Side-chain swaps in a nanobody against a TumE family protein

An aspartate on a helix, flanked by leucine and valine, stood out at this site on the toxin-antitoxin system TumE family protein from Thiothrix lacustris. Every structure and binding outcome below was computed, and nothing was measured.

Target sequence: MAYNTMMKAKKLLDSKHAFDDGAIQQLVIWDLPKPVFGSQHHYKYSLYYGKNGERIVGYDNERGKGDHKHIHGQEYPYTFSGLDVLVRDFLDDVKRVKHER

Starting nanobody: QVQLVESGGGVVQTGDSLMLSCTVSGHTFSIKAMGWFRQTPRKQREFVAAILLLSGFPIYGNSVKGRFTVSRDNAKNMVYLRMNSLKPEDTAVYFCAVSLNSGIFRMSPSDFLYWGQGTQVTVSS

Co-folded model of the target and the binder:
């Protein structure tokens, strides 16, 4: 058994993409050895989409605030239902804001 | 109770493109991710690419980023690997694999439960 990998924080994802219009999308996910304070799970995440230095869509559970999201500067609680659902929800919101005219 | 069948392998020349397909059948309800690994006779299996089935989010190994594209068709239980700008170093047996865990970001074979038989890709100089 490889016990040392379960006893330390592990970065699961660190993806950054720059779009032609200057927008930045970044997904960072960590698997932690202890539950994240304010969340009922062991993942610490920060998913970001922004342009011109402004966060337009954000999903995070940092700073003890529990799972939450940001859309156009407004903060909402978020119900975590697994990593794939998290990424889907984030990408759906990004797609939605990219098609706003 | 899950079966995987790869197709699309073959012999191509440097610079060519090739698309691999993987069909998954059986008890597919619990599958959270599908991926591709490759292996040469002298090396351990190398992570190539994977896709989270619900979100469609792709994950790429460093050696193929920018050249390969993974995609899926959930209705057909298929995953694809489009390989562009192929190099002799891409010569390998390519395996399709599935995971019951969406936490496959470590790019490790140990996170994948079911494996296909593999398909040979050979890139000539």
């Amino acid at each position: 058994m490889a016990y040392n990998t379960m006893m330390k924080a592990k970065k699961l994802l660190d993806s950054k993409h720059a779009f032609d219009d200057g927008a930045i999308q970044q997904l960072v996910i960590w698997d932690l050895p202890k539950p994240v304070f304010g969340s009922q799970h062991h993942y610490k995440y920060s998913l970001y989409y922004g342009k011109n230095g402004e966060r337009i869509v954000g999903y995070d559970n940092e700073r003890g605030k529990g799972d939450h999201k940001h859309i156009h500067g407004q903060e909402y609680p978020y119900t975590f239902s697994g990593l794939d659902v998290l990424v889907r929800d984030f990408l759906d919101d990004v797609k939605r804001v990219k098609h706003e005219r | 109770q899950v079966q995987l069948v790869e197709s699309g392998g073959g012999v191509v020349q440097t610079g060519d493109s090739l698309m691999l397909s993987c069909t998954v059948s059986g008890h597919t309800f619990s599958i959270k991710a599908m991926g591709w690994f490759r292996q040469t006779p002298r090396k351990q299996r190398e992570f190539v690419a994977a896709i989270l089935l619900l979100s469609g989010f792709p994950i790429y190994g460093n050696s193929v980023k920018g050249r390969f594209t993974v995609s899926r068709d959930n209705a057909k239980n298929m995953v694809y690997l489009r390989m562009n700008s192929l190099k002799p170093e891409d010569t390998a047996v390519y395996f399709c694999a599935v995971s019951l865990n969406s936490g496959i970001f470590r790019m490790s074979p140990s996170d994948f439960l079911y494996w296909g038989q593999g398909t040979q890709v050979t890139v000539s100089s």

In the starting model, binder L52, L54 and S55 of CDR2 and S102 of CDR3 surrounded that aspartate, target D84. Binder F57 and F105 lay across hydrophobic residues of the helix and neighbouring strands, and binder R106 formed a salt bridge with target D31. Each variant was compared with the reference, the best nanobody so far.

With L to H at position 52 and F to I at position 105, the predicted verdict for binding was severe impairment. The leucine had rested on target D84 and the phenylalanine on target L12, L13 and L83. The variant could not be placed reliably, and neither swap could be singled out.

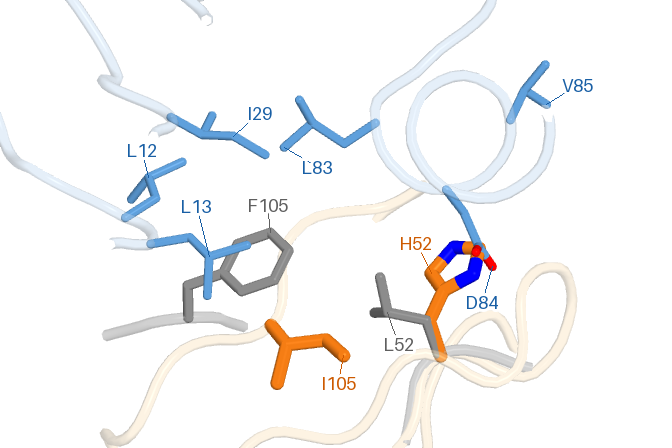
L52H and F105I overlaid on the earlier pose near target L13, L83 and D84, with old side chains gray, new ones orange and target residues blue. These views use one predicted model apiece and draw its polar contacts as dashes; only those that persist from model to model count as bonds in the text.

My prediction for G to Y at position 103 was essentially unchanged binding. The glycine had only grazed target L83, whereas tyrosine leaned on it and hydrogen-bonded to target Y43. Binder L54 and S55 lost their backbone bonds to target D84, perhaps cancelling the gain. The swap was not kept.

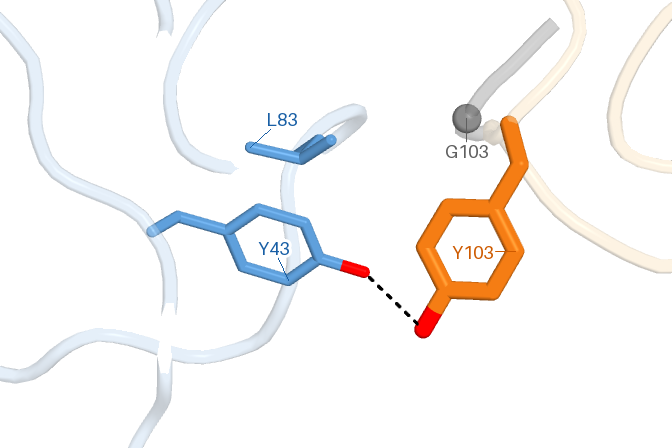
G103Y beside target Y43 and L83.

It seemed from the model that F to L at position 57 with D to T at position 111 bound far less strongly than the reference. The ring had covered target L13, L27 and V87, while the aspartate had no lasting contact. Losing the ring was the likelier cause, though no dependable pose emerged.

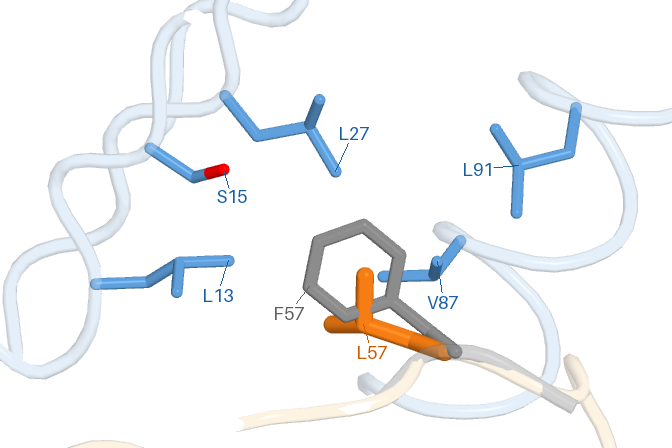
F57L overlaid on the earlier pose near target L13, L27 and V87.

The variant with L to F at position 54 and S to G at position 102 was predicted to bind far worse. Both original residues had touched target D84, and the leucine also reached target V85 and R88. The new arrangement was too uncertain to interpret.

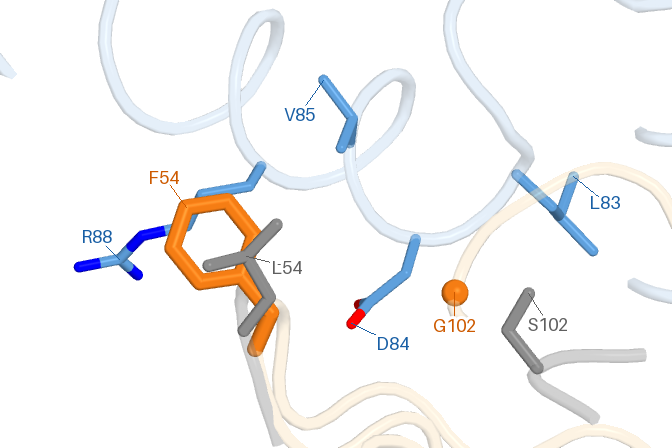
L54F and S102G near target D84, V85 and R88.

With S to T at position 55 and F to Y at position 105, the computed verdict was severe impairment. The serine had hydrogen-bonded to target D84, and the phenylalanine had sat among target leucines. Adding just a methyl and a hydroxyl left no trustworthy pose.

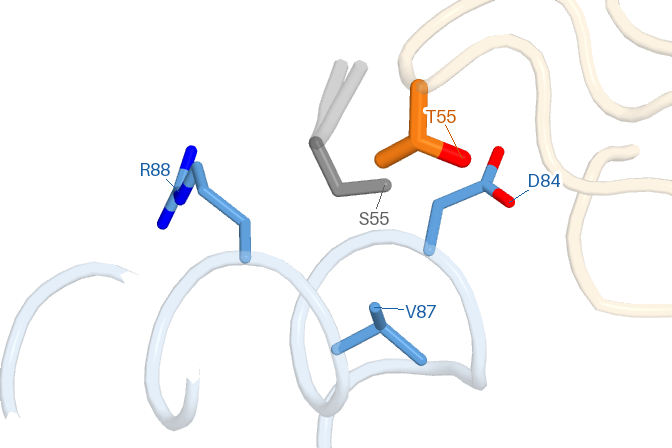
S55T near target D84, V87 and R88.

My prediction for F to Y at position 105 alone was weaker binding. Placement was again uncertain, but a hydroxyl may be poorly accommodated among target L12, L13 and L83. The loss was smaller than for the pair, suggesting that threonine had added its own cost.

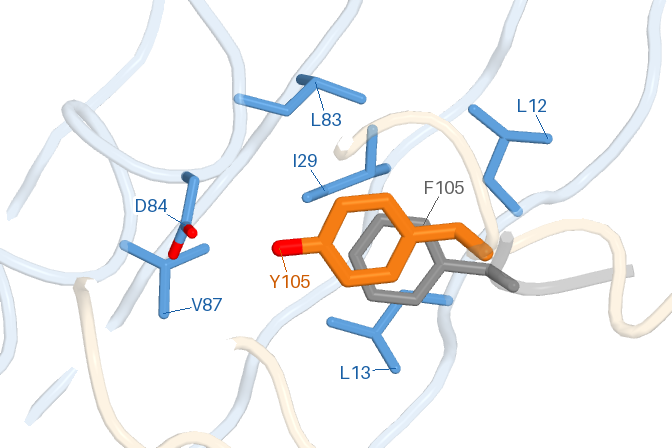
F105Y near target L12, L13 and L83.

In the model, S to V at position 55 seemed to bind far less strongly. The serine had fitted against target V87 and R88 while bonding to target D84. No reliable complex formed. Valine lacks the hydroxyl and branches like threonine, so crowding could have contributed in both variants.

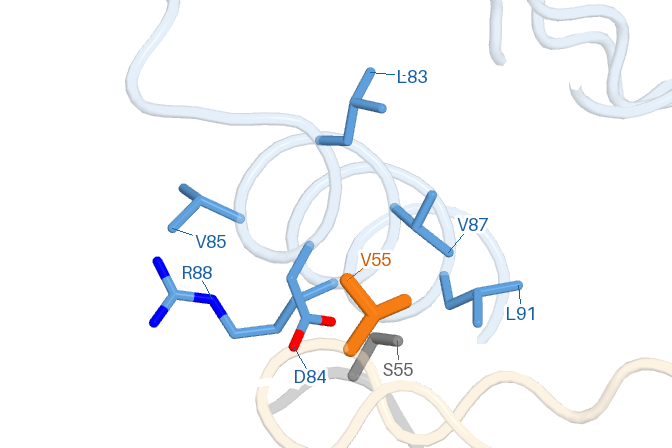
S55V overlaid on the earlier pose near target D84, V87 and R88.

The variant with L to I at position 54 was predicted to bind far better, and became the reference. Either residue made a backbone hydrogen bond to target D84 and lay against target D84, V85 and R88, so the contacts did not explain the gain. Isoleucine's earlier branch may have steadied the loop.

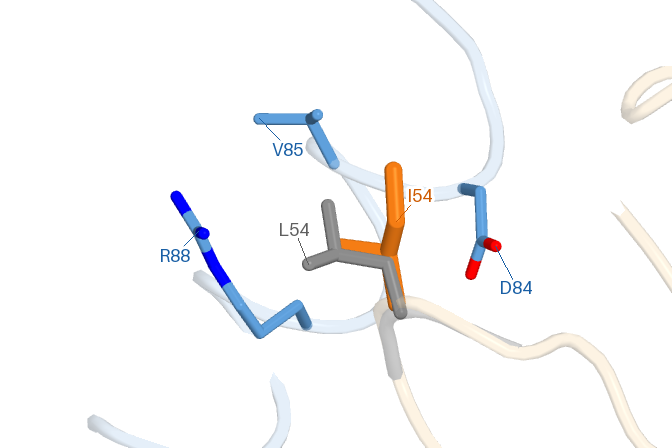
L54I beside target D84, V85 and R88.

With F to L at position 57, the predicted verdict was severe impairment. Leucine retained target L13 and V87 but no longer reached target L27. The pose moved, and binder F105 lost target L12 and L83. The larger ring probably helped seat the nanobody across strands and helix.

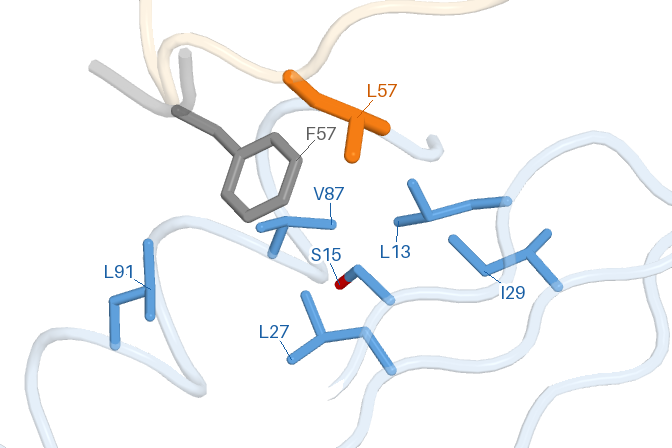
F57L near target L13, L27 and V87.

My prediction for L to Y at position 52 with F to V at position 105 was much weaker binding. In a shifted pose, binder residue 52 traded target D84 for L91. Valine kept target I29 and L83 and gained V87, but gave up the strand leucines L12 and L13. Either swap could have been responsible.

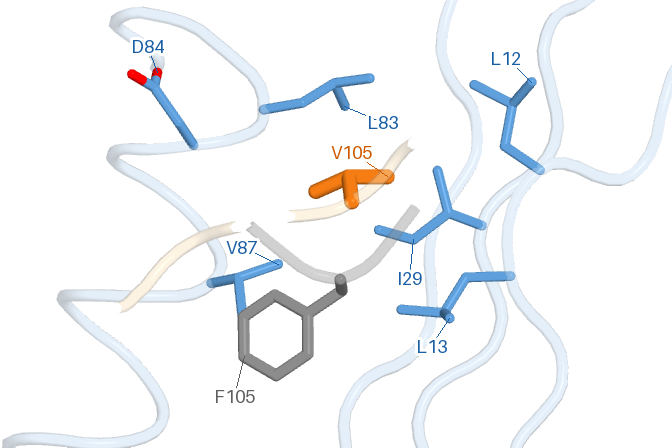
F105V near target L12, L13, I29 and L83, with the old binder overlaid on the new pose.

It seemed from the model that S to H at position 55 with F to W at position 105 bound far less strongly. Both swaps added bulk, one beside target D84 and the other on the hydrophobic patch around target L13. Crowding was plausible, but there was no firm pose to inspect.

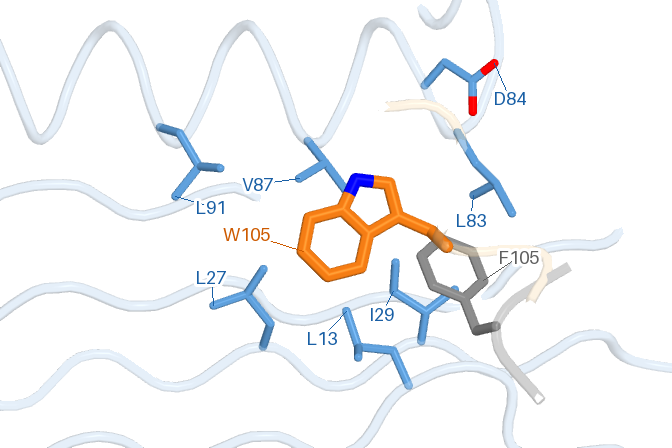
F105W near target L13, I29 and L83.

The variant with I to F at position 54 and F to L at position 57 was predicted to bind far worse. It replaced the side chain on target V85 and R88 and removed the ring over target L27, and could not be positioned with confidence. The second swap had already been costly alone, leaving the effect of the first unclear.

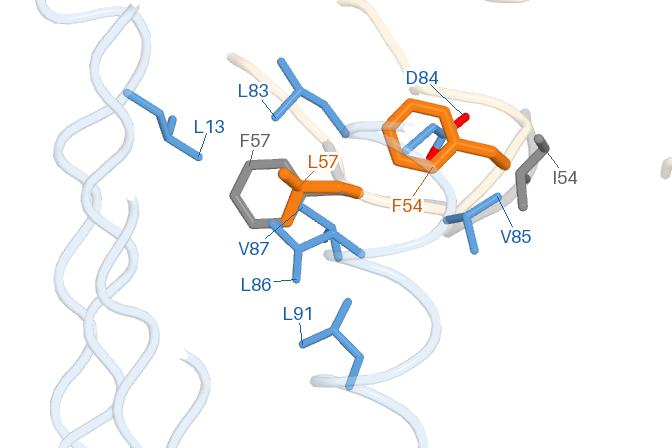
I54F and F57L overlaid on the earlier pose near target L13, D84, V85 and V87.

With F to S at position 29 and I to D at position 104, the computed verdict was improvement, and both entered the reference. Binder residue 29, in CDR1, made no persistent contact before or after. Nor had the isoleucine, but aspartate hydrogen-bonded to target H42 and Y43, whose polar rings suit a carboxylate. Binder S102 also gained bonds to target D84, although binder F105 lost some packing. The aspartate looked the likelier contributor but was not tested alone.

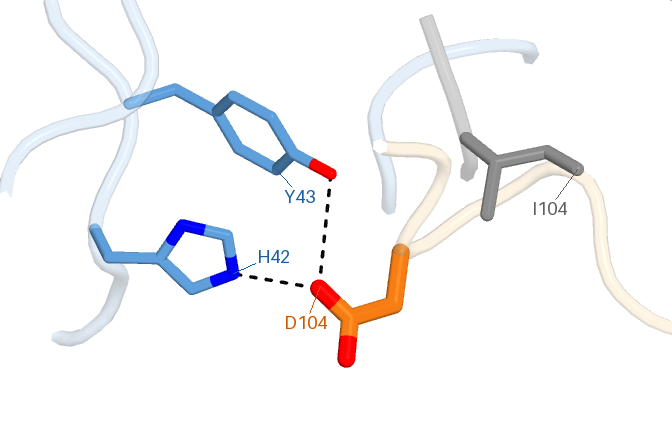
I104D beside target H42 and Y43, with the old binder overlaid on the new pose.

My prediction for S to A at position 102 with R to S at position 106 was much weaker binding. The serine hydroxyl had bonded to target D84, and the arginine had paired with target D31 and bonded to target H42. Removing both polar groups left no credible pose, and their costs could not be separated.

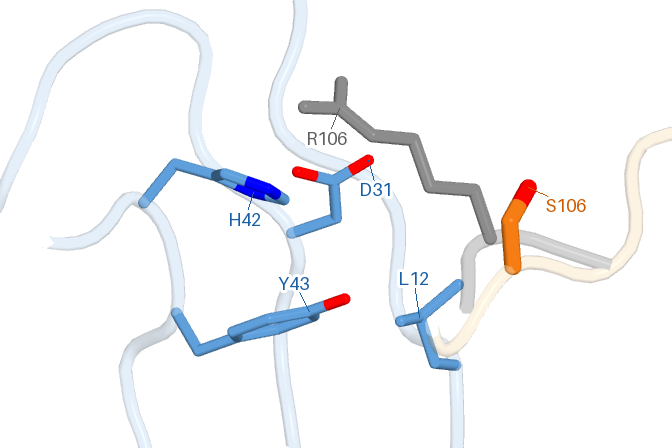
R106S overlaid on the earlier pose near target D31 and H42.

In the model, I to L at position 54 with F to L at position 57 seemed to bind far less strongly. Binder residue 54 kept its contacts, but residue 57 held only target L13, losing S15, L27 and V87. Binder S102 also let go of target D84. The result agreed with both earlier single swaps.

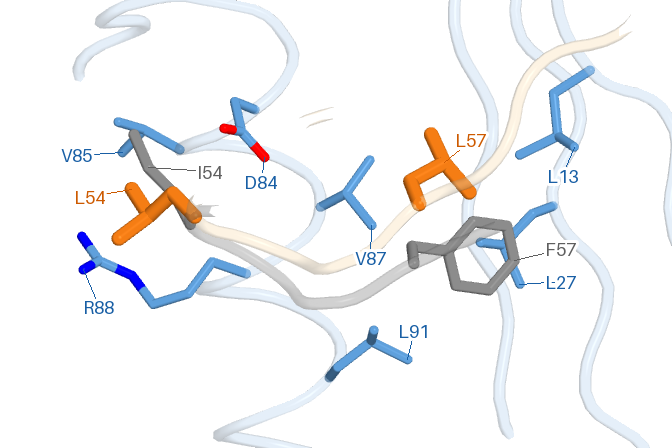
I54L and F57L near target L13, L27, D84 and V87.

The variant with P to V at position 58 and S to D at position 102 was predicted to bind far worse. Proline and valine alike merely brushed target L13. The aspartate lost serine's bonds to target D84, and binder G103 lost its backbone bond to target L83. Charge repulsion was a reasonable explanation, though removing proline might also have loosened CDR2.

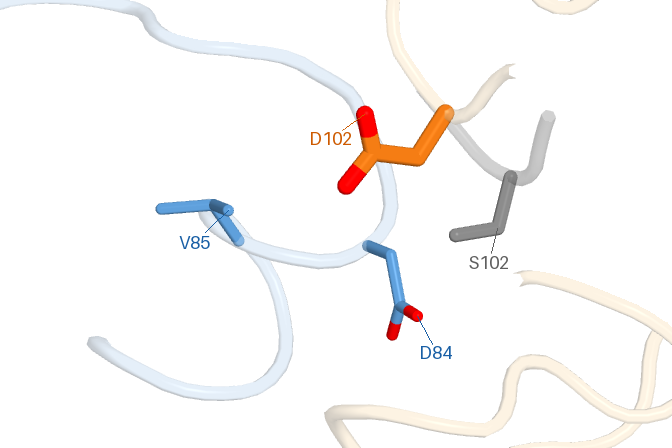
S102D near target D84 and V85.

With S to A at position 99 and G to E at position 103, the predicted verdict was improvement, and both were carried forward. Binder residue 99 had no stable contact in either form. Glutamate kept glycine's backbone bond to target L83 and added hydrogen bonds to the backbone of target L83, D84 and V85. This resembled capping of the free amides at the start of a helix, which may have outweighed the nearby negative charge of target D84. An indirect contribution from alanine remained possible.

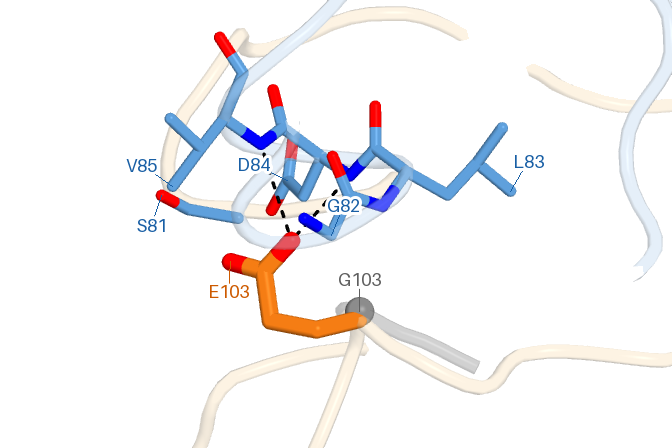
G103E beside target G82, L83, D84 and V85.

My prediction for I to L at position 54 with S to E at position 108 was weaker binding. Leucine made the same contacts as isoleucine, and glutamate gave a previously idle position a salt bridge to target K10. However, binder M107 came off that lysine, binder L53 lost its backbone bond to target D84, and binder E103 lost packing against target V85. The return to leucine probably cost more than the bridge supplied.

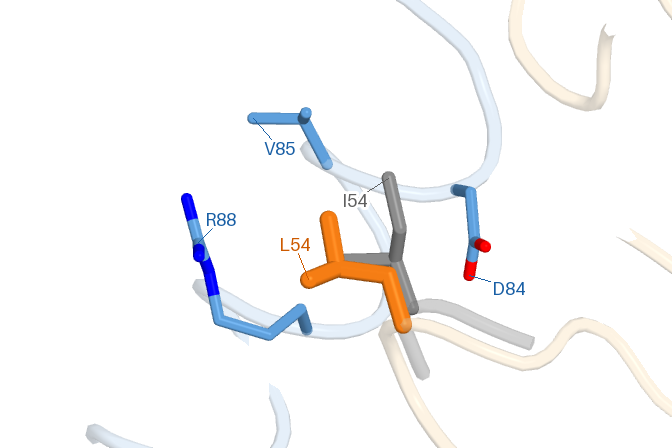
I54L beside target D84, V85 and R88.

The best design overall carried F to S at position 29, L to I at 54, S to A at 99, G to E at 103 and I to D at 104. It was predicted to bind far better than the start, with a confidently modelled interface.

Final nanobody: QVQLVESGGGVVQTGDSLMLSCTVSGHTSSIKAMGWFRQTPRKQREFVAAILLISGFPIYGNSVKGRFTVSRDNAKNMVYLRMNSLKPEDTAVYFCAVALNSEDFRMSPSDFLYWGQGTQVTVSS

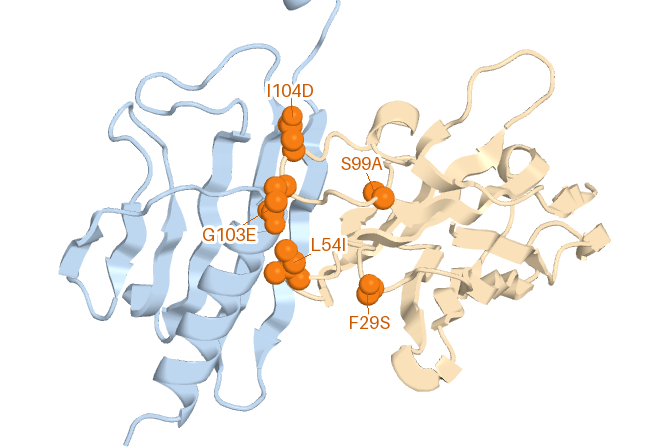
The whole final complex, with the target pale blue, the binder pale orange and side chains that differ from the start as orange spheres.

The predictions favored a binder that surrounded target D84 with hydrogen bonds, from the CDR2 backbone at positions 53 to 55 and from small serines at 55 and 102. They preferred isoleucine to leucine at binder position 54, against target V85 and R88, and phenylalanines at binder positions 57 and 105, on the hydrophobic surface spanning target L13, L27, L83 and V87. On the less direct evidence of paired swaps, they also favored binder E103 at the start of the target helix, binder D104 beside target H42, and binder R106 opposite target D31.

They argued against shrinking binder F57 to leucine, adding a hydroxyl to binder F105, or putting a branched or bulky residue at position 55. Every variant that replaced binder L52 or S102 was also predicted to bind far worse, though always alongside a second swap. Acid near target D84 appeared acceptable where it could bond to the helix backbone, but doubtful where it displaced one of that aspartate's hydrogen-bond partners.